# A minibinder against a putative Helicobacter pre-16S rRNA nuclease

Target, the putative pre-16S rRNA nuclease: MEINKQNIVAIDVGLKRIGLAKSALGIVLPLKPIIRHNRNQAACEVRECILKEGARILVCGVPKDNEEMCRRIYHFVKLLELDEDIKVVYVDESFSSHEALSKMAGSKKERKKDGSLDSLAASVILERFLMSQK

Starting binder, 66 residues: HMTRRERIKARIAMLKEDIAITKENIAALKRKGPDNRPFKRWRRKFRRALRILRRALREAKRALAQ

The site comprised a strand region of the target, including Ile27, Val28, Leu29 and Pro30, and a helical surface bearing Met104, Leu117, Leu120 and Glu127. The binder laid two helices across it, combining nonpolar packing with salt bridges. All structures and binding changes here were computed, not measured.

Each step mutated the baseline, meaning the best design so far, and mutations were carried forward only if they improved on it.

## The target's helical surface

Once Ala28→Leu/Lys45→Arg was made, the binder was predicted to grip the target more loosely than the baseline did. In helix 1, Ala28 had rested against target Leu117, whereas the larger leucine only grazed it and Ser116. Binder Arg31 also lost its salt bridge to target Asp114, and binder Lys32 left target Leu117. Arg45 in helix 2 kept the bridge to target Glu127, so the disturbance in helix 1 seemed the likelier cause.

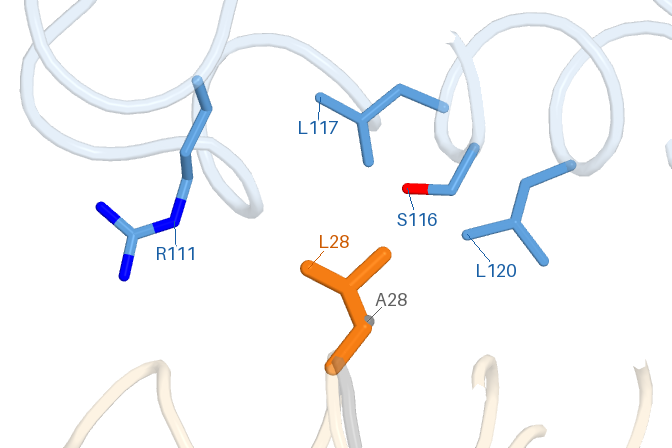
Ala28→Leu near target Ser116 and Leu117, with the old binder laid onto the new pose (old side chain gray, new orange, target residues blue). Dashes in these pictures mark polar contacts in a single prediction; some don't hold up in repeat predictions, and the text doesn't count them.

Relative to the baseline, Phe39→Lys/Trp42→Leu made the modelled interaction neither clearly stronger nor weaker. In helix 2, position 39 gave up target Leu120 and merely brushed Met104. Leu42 kept target Leu120 and reached Met104 but lost Ser123 and Glu127. New packing, of binder Pro38 on target Met104 and binder Lys32 on target Asp114, may have offset the loss of both aromatic side chains.

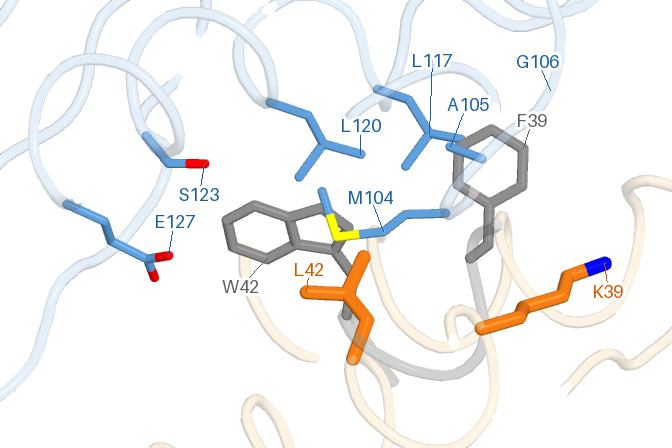
Phe39→Lys/Trp42→Leu among target Met104, Leu120, Ser123 and Glu127.

The binder bearing Phe39→Asp/Ala49→Leu was expected to stick far worse than the baseline. Asp39 lost target Leu120, and a carboxylate is costly to place beside a nonpolar surface. Leu49 added target Leu29 to alanine's contact with Ile27. Other contacts formed too, but binder Met14 left target Lys52 and binder Arg31 lost its salt bridge.

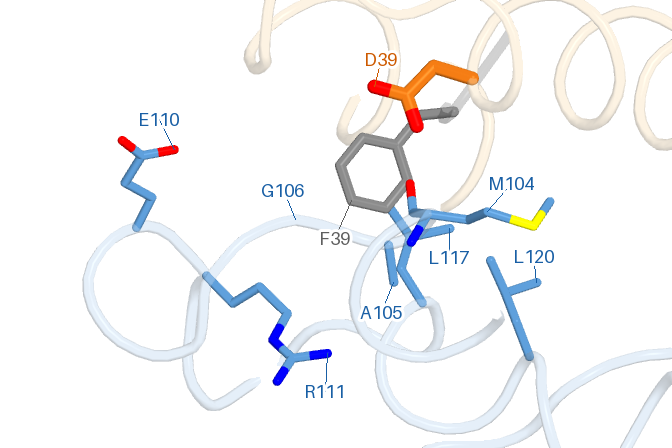
Phe39→Asp beside target Met104, Leu117 and Leu120.

Per the model, Glu17→Gln/Phe39→Leu probably left recognition of the target about as it was. The salt bridge from position 17 to target Lys52 became a hydrogen bond, preserving a polar link. Leu39 packed against target Met104 instead of Leu120, joined by binder Pro38, which suggested an even exchange of nonpolar contacts.

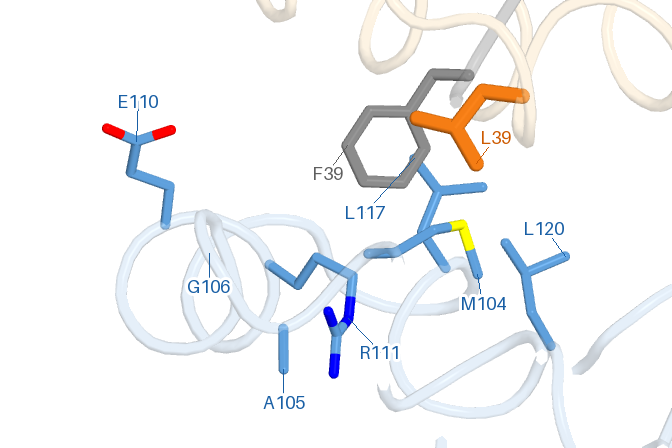
Phe39→Leu beside target Met104, Ala105 and Leu120.

With Phe39→Trp/Ala49→Thr in place, the predicted grip was looser than the baseline's. Tryptophan retained target Leu120 and added Ala105, while threonine stayed on Ile27. The losses lay elsewhere: binder Met14, Arg31 and Lys32 parted from target Lys52, Asp114 and Leu117, respectively. Extra bulk on helix 2 may have unseated helix 1.

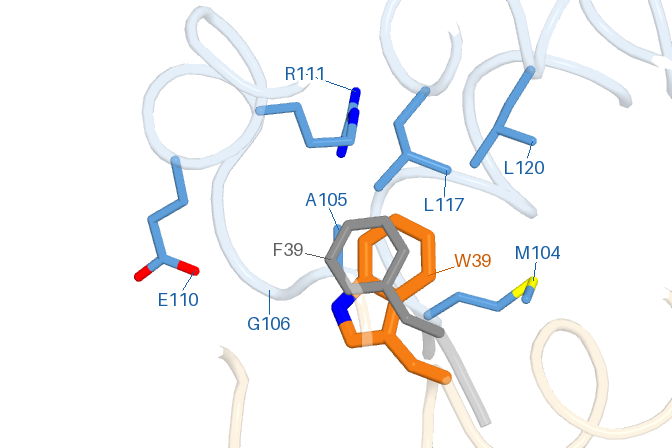
Phe39→Trp beside target Ala105, Leu117 and Leu120.

## The salt bridges and nearby packing

Asp18→Ile/Leu29→Arg made the computed interaction far weaker than the baseline's. Asp18 had paired with target Lys22 and lain against target Leu29, although near the like-charged Glu53. Binder Leu29 had touched target Leu117. The variant could not be placed reliably, so the cost of removing a salt bridge and charging a nonpolar contact could only be inferred.

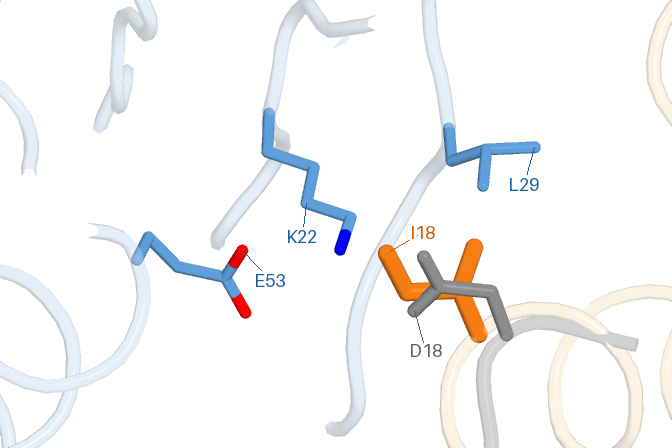
Asp18→Ile near target Lys22, Leu29 and Glu53, with the variant laid onto the earlier pose.

The binder carrying Asn25→Ile/Ala49→Phe was predicted to stick worse than the baseline. Asn25 had skimmed target Pro30 and Ser116, but Ile25 lay on Ser123, Val124 and Glu127. Position 49 moved from target Ile27 to Leu120. These new partners reflected a shifted pose, possibly because phenylalanine did not fit where alanine had sat.

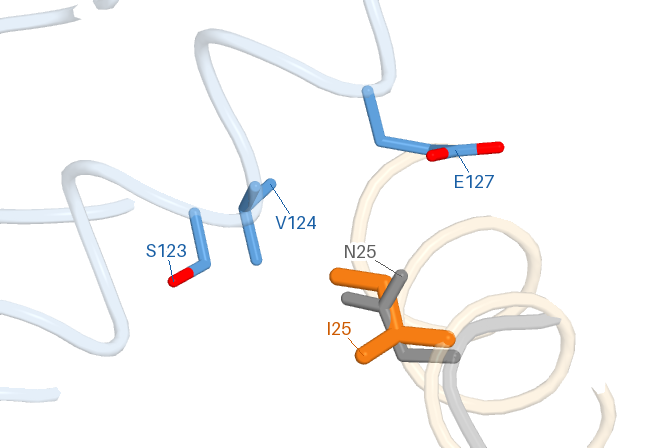
Asn25→Ile with target Ser123, Val124 and Glu127, the old binder laid onto the new pose.

According to the model, Glu17→Asp/Lys45→Phe probably impaired recognition severely. Aspartate kept the charge but, being shorter, apparently could not reach target Lys52. Phe45 exchanged the salt bridge with target Glu127 for packing against Val28. Each helix thus lost an ion pair, and binder Met14 and Lys32 lost their packing as well.

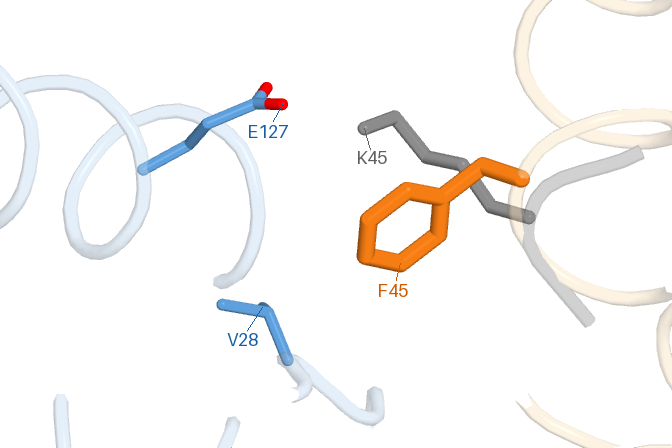
Lys45→Phe with target Val28 and Glu127.

## The edge at target Leu25 and Ile27

Once Ala20→Arg/Ile52→Tyr was made, the binder was expected to grip more tightly than the baseline did. Ile52 in helix 2 had scarcely reached target Leu25 and Ile27, whereas the longer aromatic side chain lay against both. Position 20 had no stable target contact before or after, and binder Glu17 lost its bridge to target Lys52. Tyrosine covering this nonpolar edge was the more plausible source of the gain, though it was not tested alone. Both mutations entered the baseline.

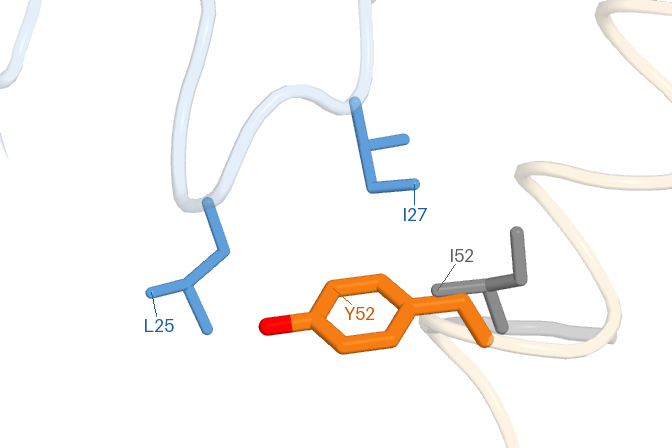
Ile52→Tyr beside target Leu25 and Ile27.

## The aromatic face of binder helix 2

Relative to this new baseline, Lys32→Asp/Phe46→Tyr made the predicted interaction far weaker, and no dependable pose emerged. Binder Lys32 had bridged to target Asp114, hydrogen-bonded to the Glu110 backbone and leaned on Leu117, so aspartate would face a like charge. Phe46 had sat against target Pro30, Leu120 and Ser123, where an added hydroxyl might lack room or a partner. Either mutation could have been responsible.

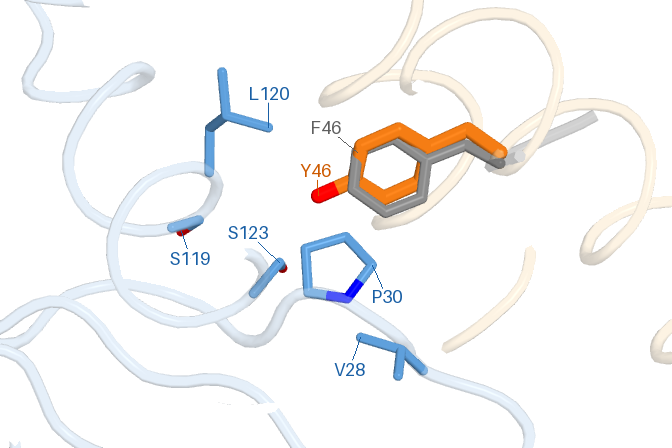
Phe46→Tyr near target Pro30, Leu120 and Ser123, with the variant laid onto the earlier pose.

The binder bearing Ile21→Leu/Trp42→Tyr was computed to stick far worse than the baseline, and its placement was uncertain. Ile21 had covered target Pro30, Leu31 and Lys32, while Trp42 had spanned target Val28, Leu120, Ser123, Val124 and Glu127. Both mutations were chemically conservative, so shape may have mattered. Leucine had been tolerated at position 42 in an earlier background, which cautioned against blaming the loss of tryptophan alone.

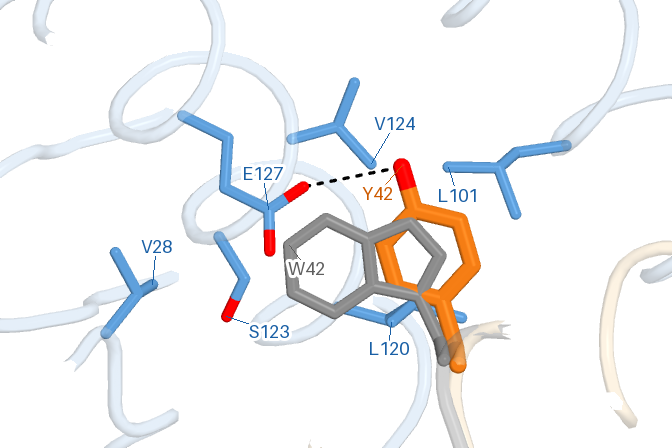
Trp42→Tyr among target Val28, Leu120, Ser123, Val124 and Glu127.

Per the model, Asn36→Leu/Trp42→Lys probably did great harm to recognition. Asn36, in the binder's loop, had rested on target Met104. Lysine at 42 might have paired with target Glu127, but it offered no broad ring to the surrounding nonpolar residues. Without a trustworthy pose, that explanation remained tentative.

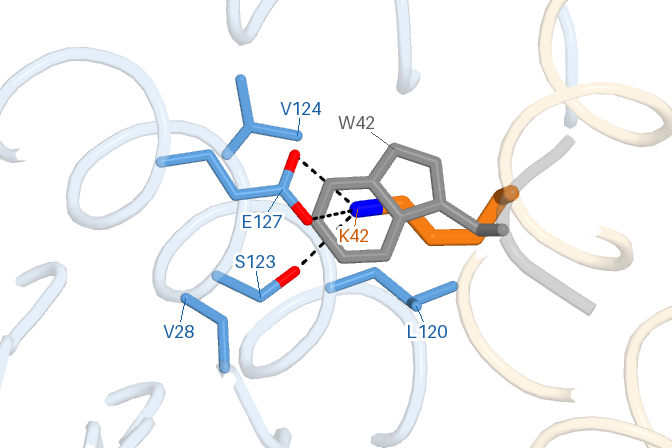
Trp42→Lys among target Val28, Leu120, Val124 and Glu127.

## Around target Pro30 and across to Leu117

After Ile21→Thr/Tyr52→His, the modelled grip was looser than the baseline's. Threonine kept target Pro30 and Leu31 but lost target Lys32, and histidine kept target Ile27 but lost Leu25. Both replacements were smaller and more polar, and packing gained between binder Asp18 and target Leu29 apparently did not compensate.

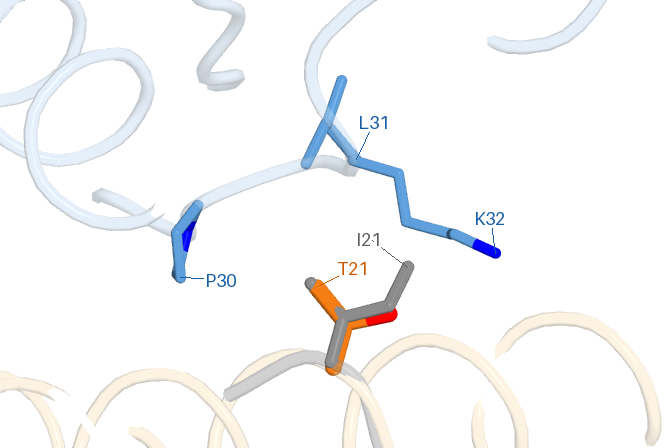
Ile21→Thr beside target Pro30, Leu31 and Lys32.

Compared with the baseline, Ile21→Gly/Arg41→Phe made the predicted interaction far weaker. Glycine left the target's Pro30 to Lys32 stretch without its isoleucine partner and may also have loosened helix 1. Phe41 reached target Met104 at the price of a salt bridge to Glu127. Binder Ala28 and Leu29 settled on target Leu117, but binder Asn25 and Trp42 came off target Pro30 and Val28, respectively.

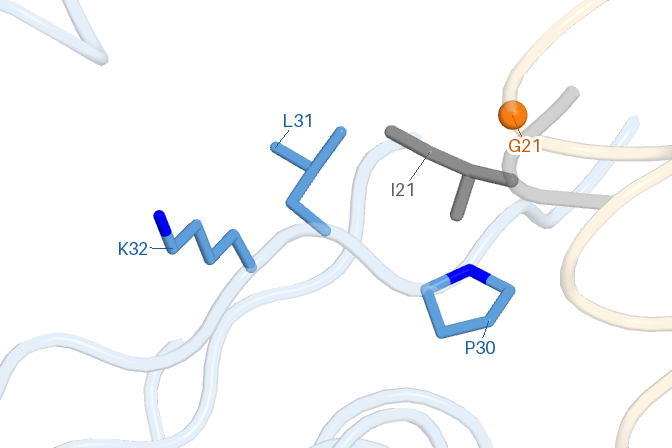
Ile21→Gly beside target Pro30, Leu31 and Lys32.

The binder with Asn36→Asp/Leu53→Phe was expected to stick far worse than the baseline. Asp36 no longer held target Met104. Phe53 added target Ile27 to leucine's contact with target Leu29, yet binder Ile21 and Asn25 left target Pro30, and binder Met14 left target Lys52. The larger ring or the new loop charge may have displaced helix 1.

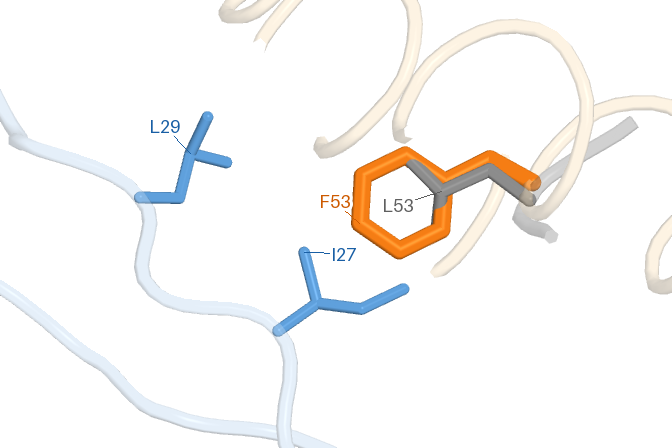
Leu53→Phe beside target Ile27 and Leu29.

In the model, Asn25→Met/Lys32→Leu probably enhanced recognition over the baseline. Asn25 had packed only against target Pro30, while the longer, flexible methionine also reached Ser116, Ser119 and Leu120, linking the strand region to the helical surface. Leu32 kept target Leu117 but surrendered the Asp114 salt bridge and the Glu110 backbone hydrogen bond. Binder Asp18 gained packing on target Leu29, though binder Arg20 now lay near the like-charged target Lys32. Broader packing seemed to outweigh the polar losses, and the two mutations were kept together, their separate shares unknown.

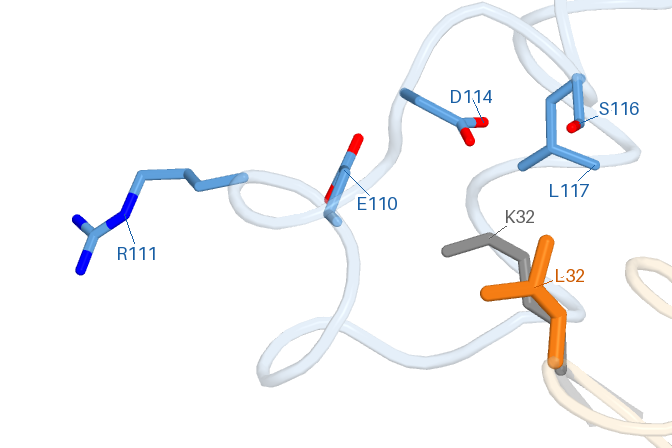
Lys32→Leu near target Glu110, Asp114 and Leu117.

## The interface as a whole

The best design carried Ala20→Arg/Asn25→Met/Lys32→Leu/Ile52→Tyr. It had a confidently modelled interface and was predicted to bind far better than the starting binder.

Its sequence: HMTRRERIKARIAMLKEDIRITKEMIAALKRLGPDNRPFKRWRRKFRRALRYLRRALREAKRALAQ

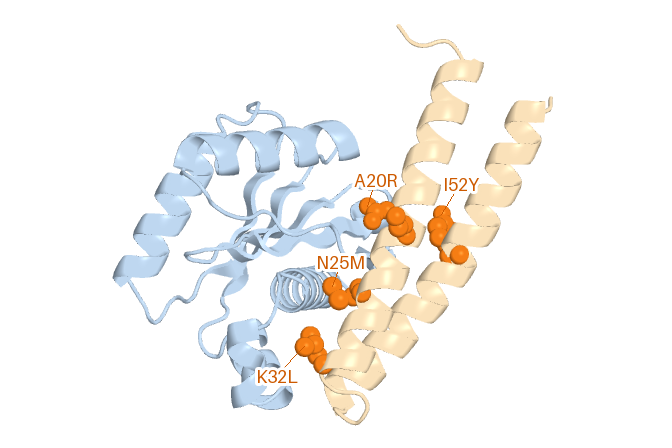
The final complex, with the target pale blue, the binder pale orange and the side chains that differ from the start as orange spheres.

Because mutations came in pairs, preferences at single positions were inferences. The predictions favored a continuous nonpolar face joining the target's strand region to its helices. On binder helix 1, that meant isoleucine at 21 over target Pro30 to Lys32, a long, flexible methionine at 25 between target Pro30 and Leu120, and leucines at 29 and 32 on target Leu120 and Leu117. On helix 2, it meant Trp42 and Phe46 around target Leu120, tyrosine at 52 on target Ile27, and leucine at 53 on target Leu29. Position 39 was more permissive, accepting leucine or lysine in the starting background.

The favored design also retained binder Asp18 opposite target Lys22, Arg41 and Lys45 opposite target Glu127, and a neutral Asn36 against target Met104. The salt bridges to target Lys52 and Asp114 appeared dispensable when packing improved.

The predictions disfavored variants that replaced binder Ile21, enlarged Ala28, Ala49 or Leu53, or put aspartate at 32, 36 or 39. Added bulk was favored where it reached uncovered target surface while the rest of the binder stayed seated.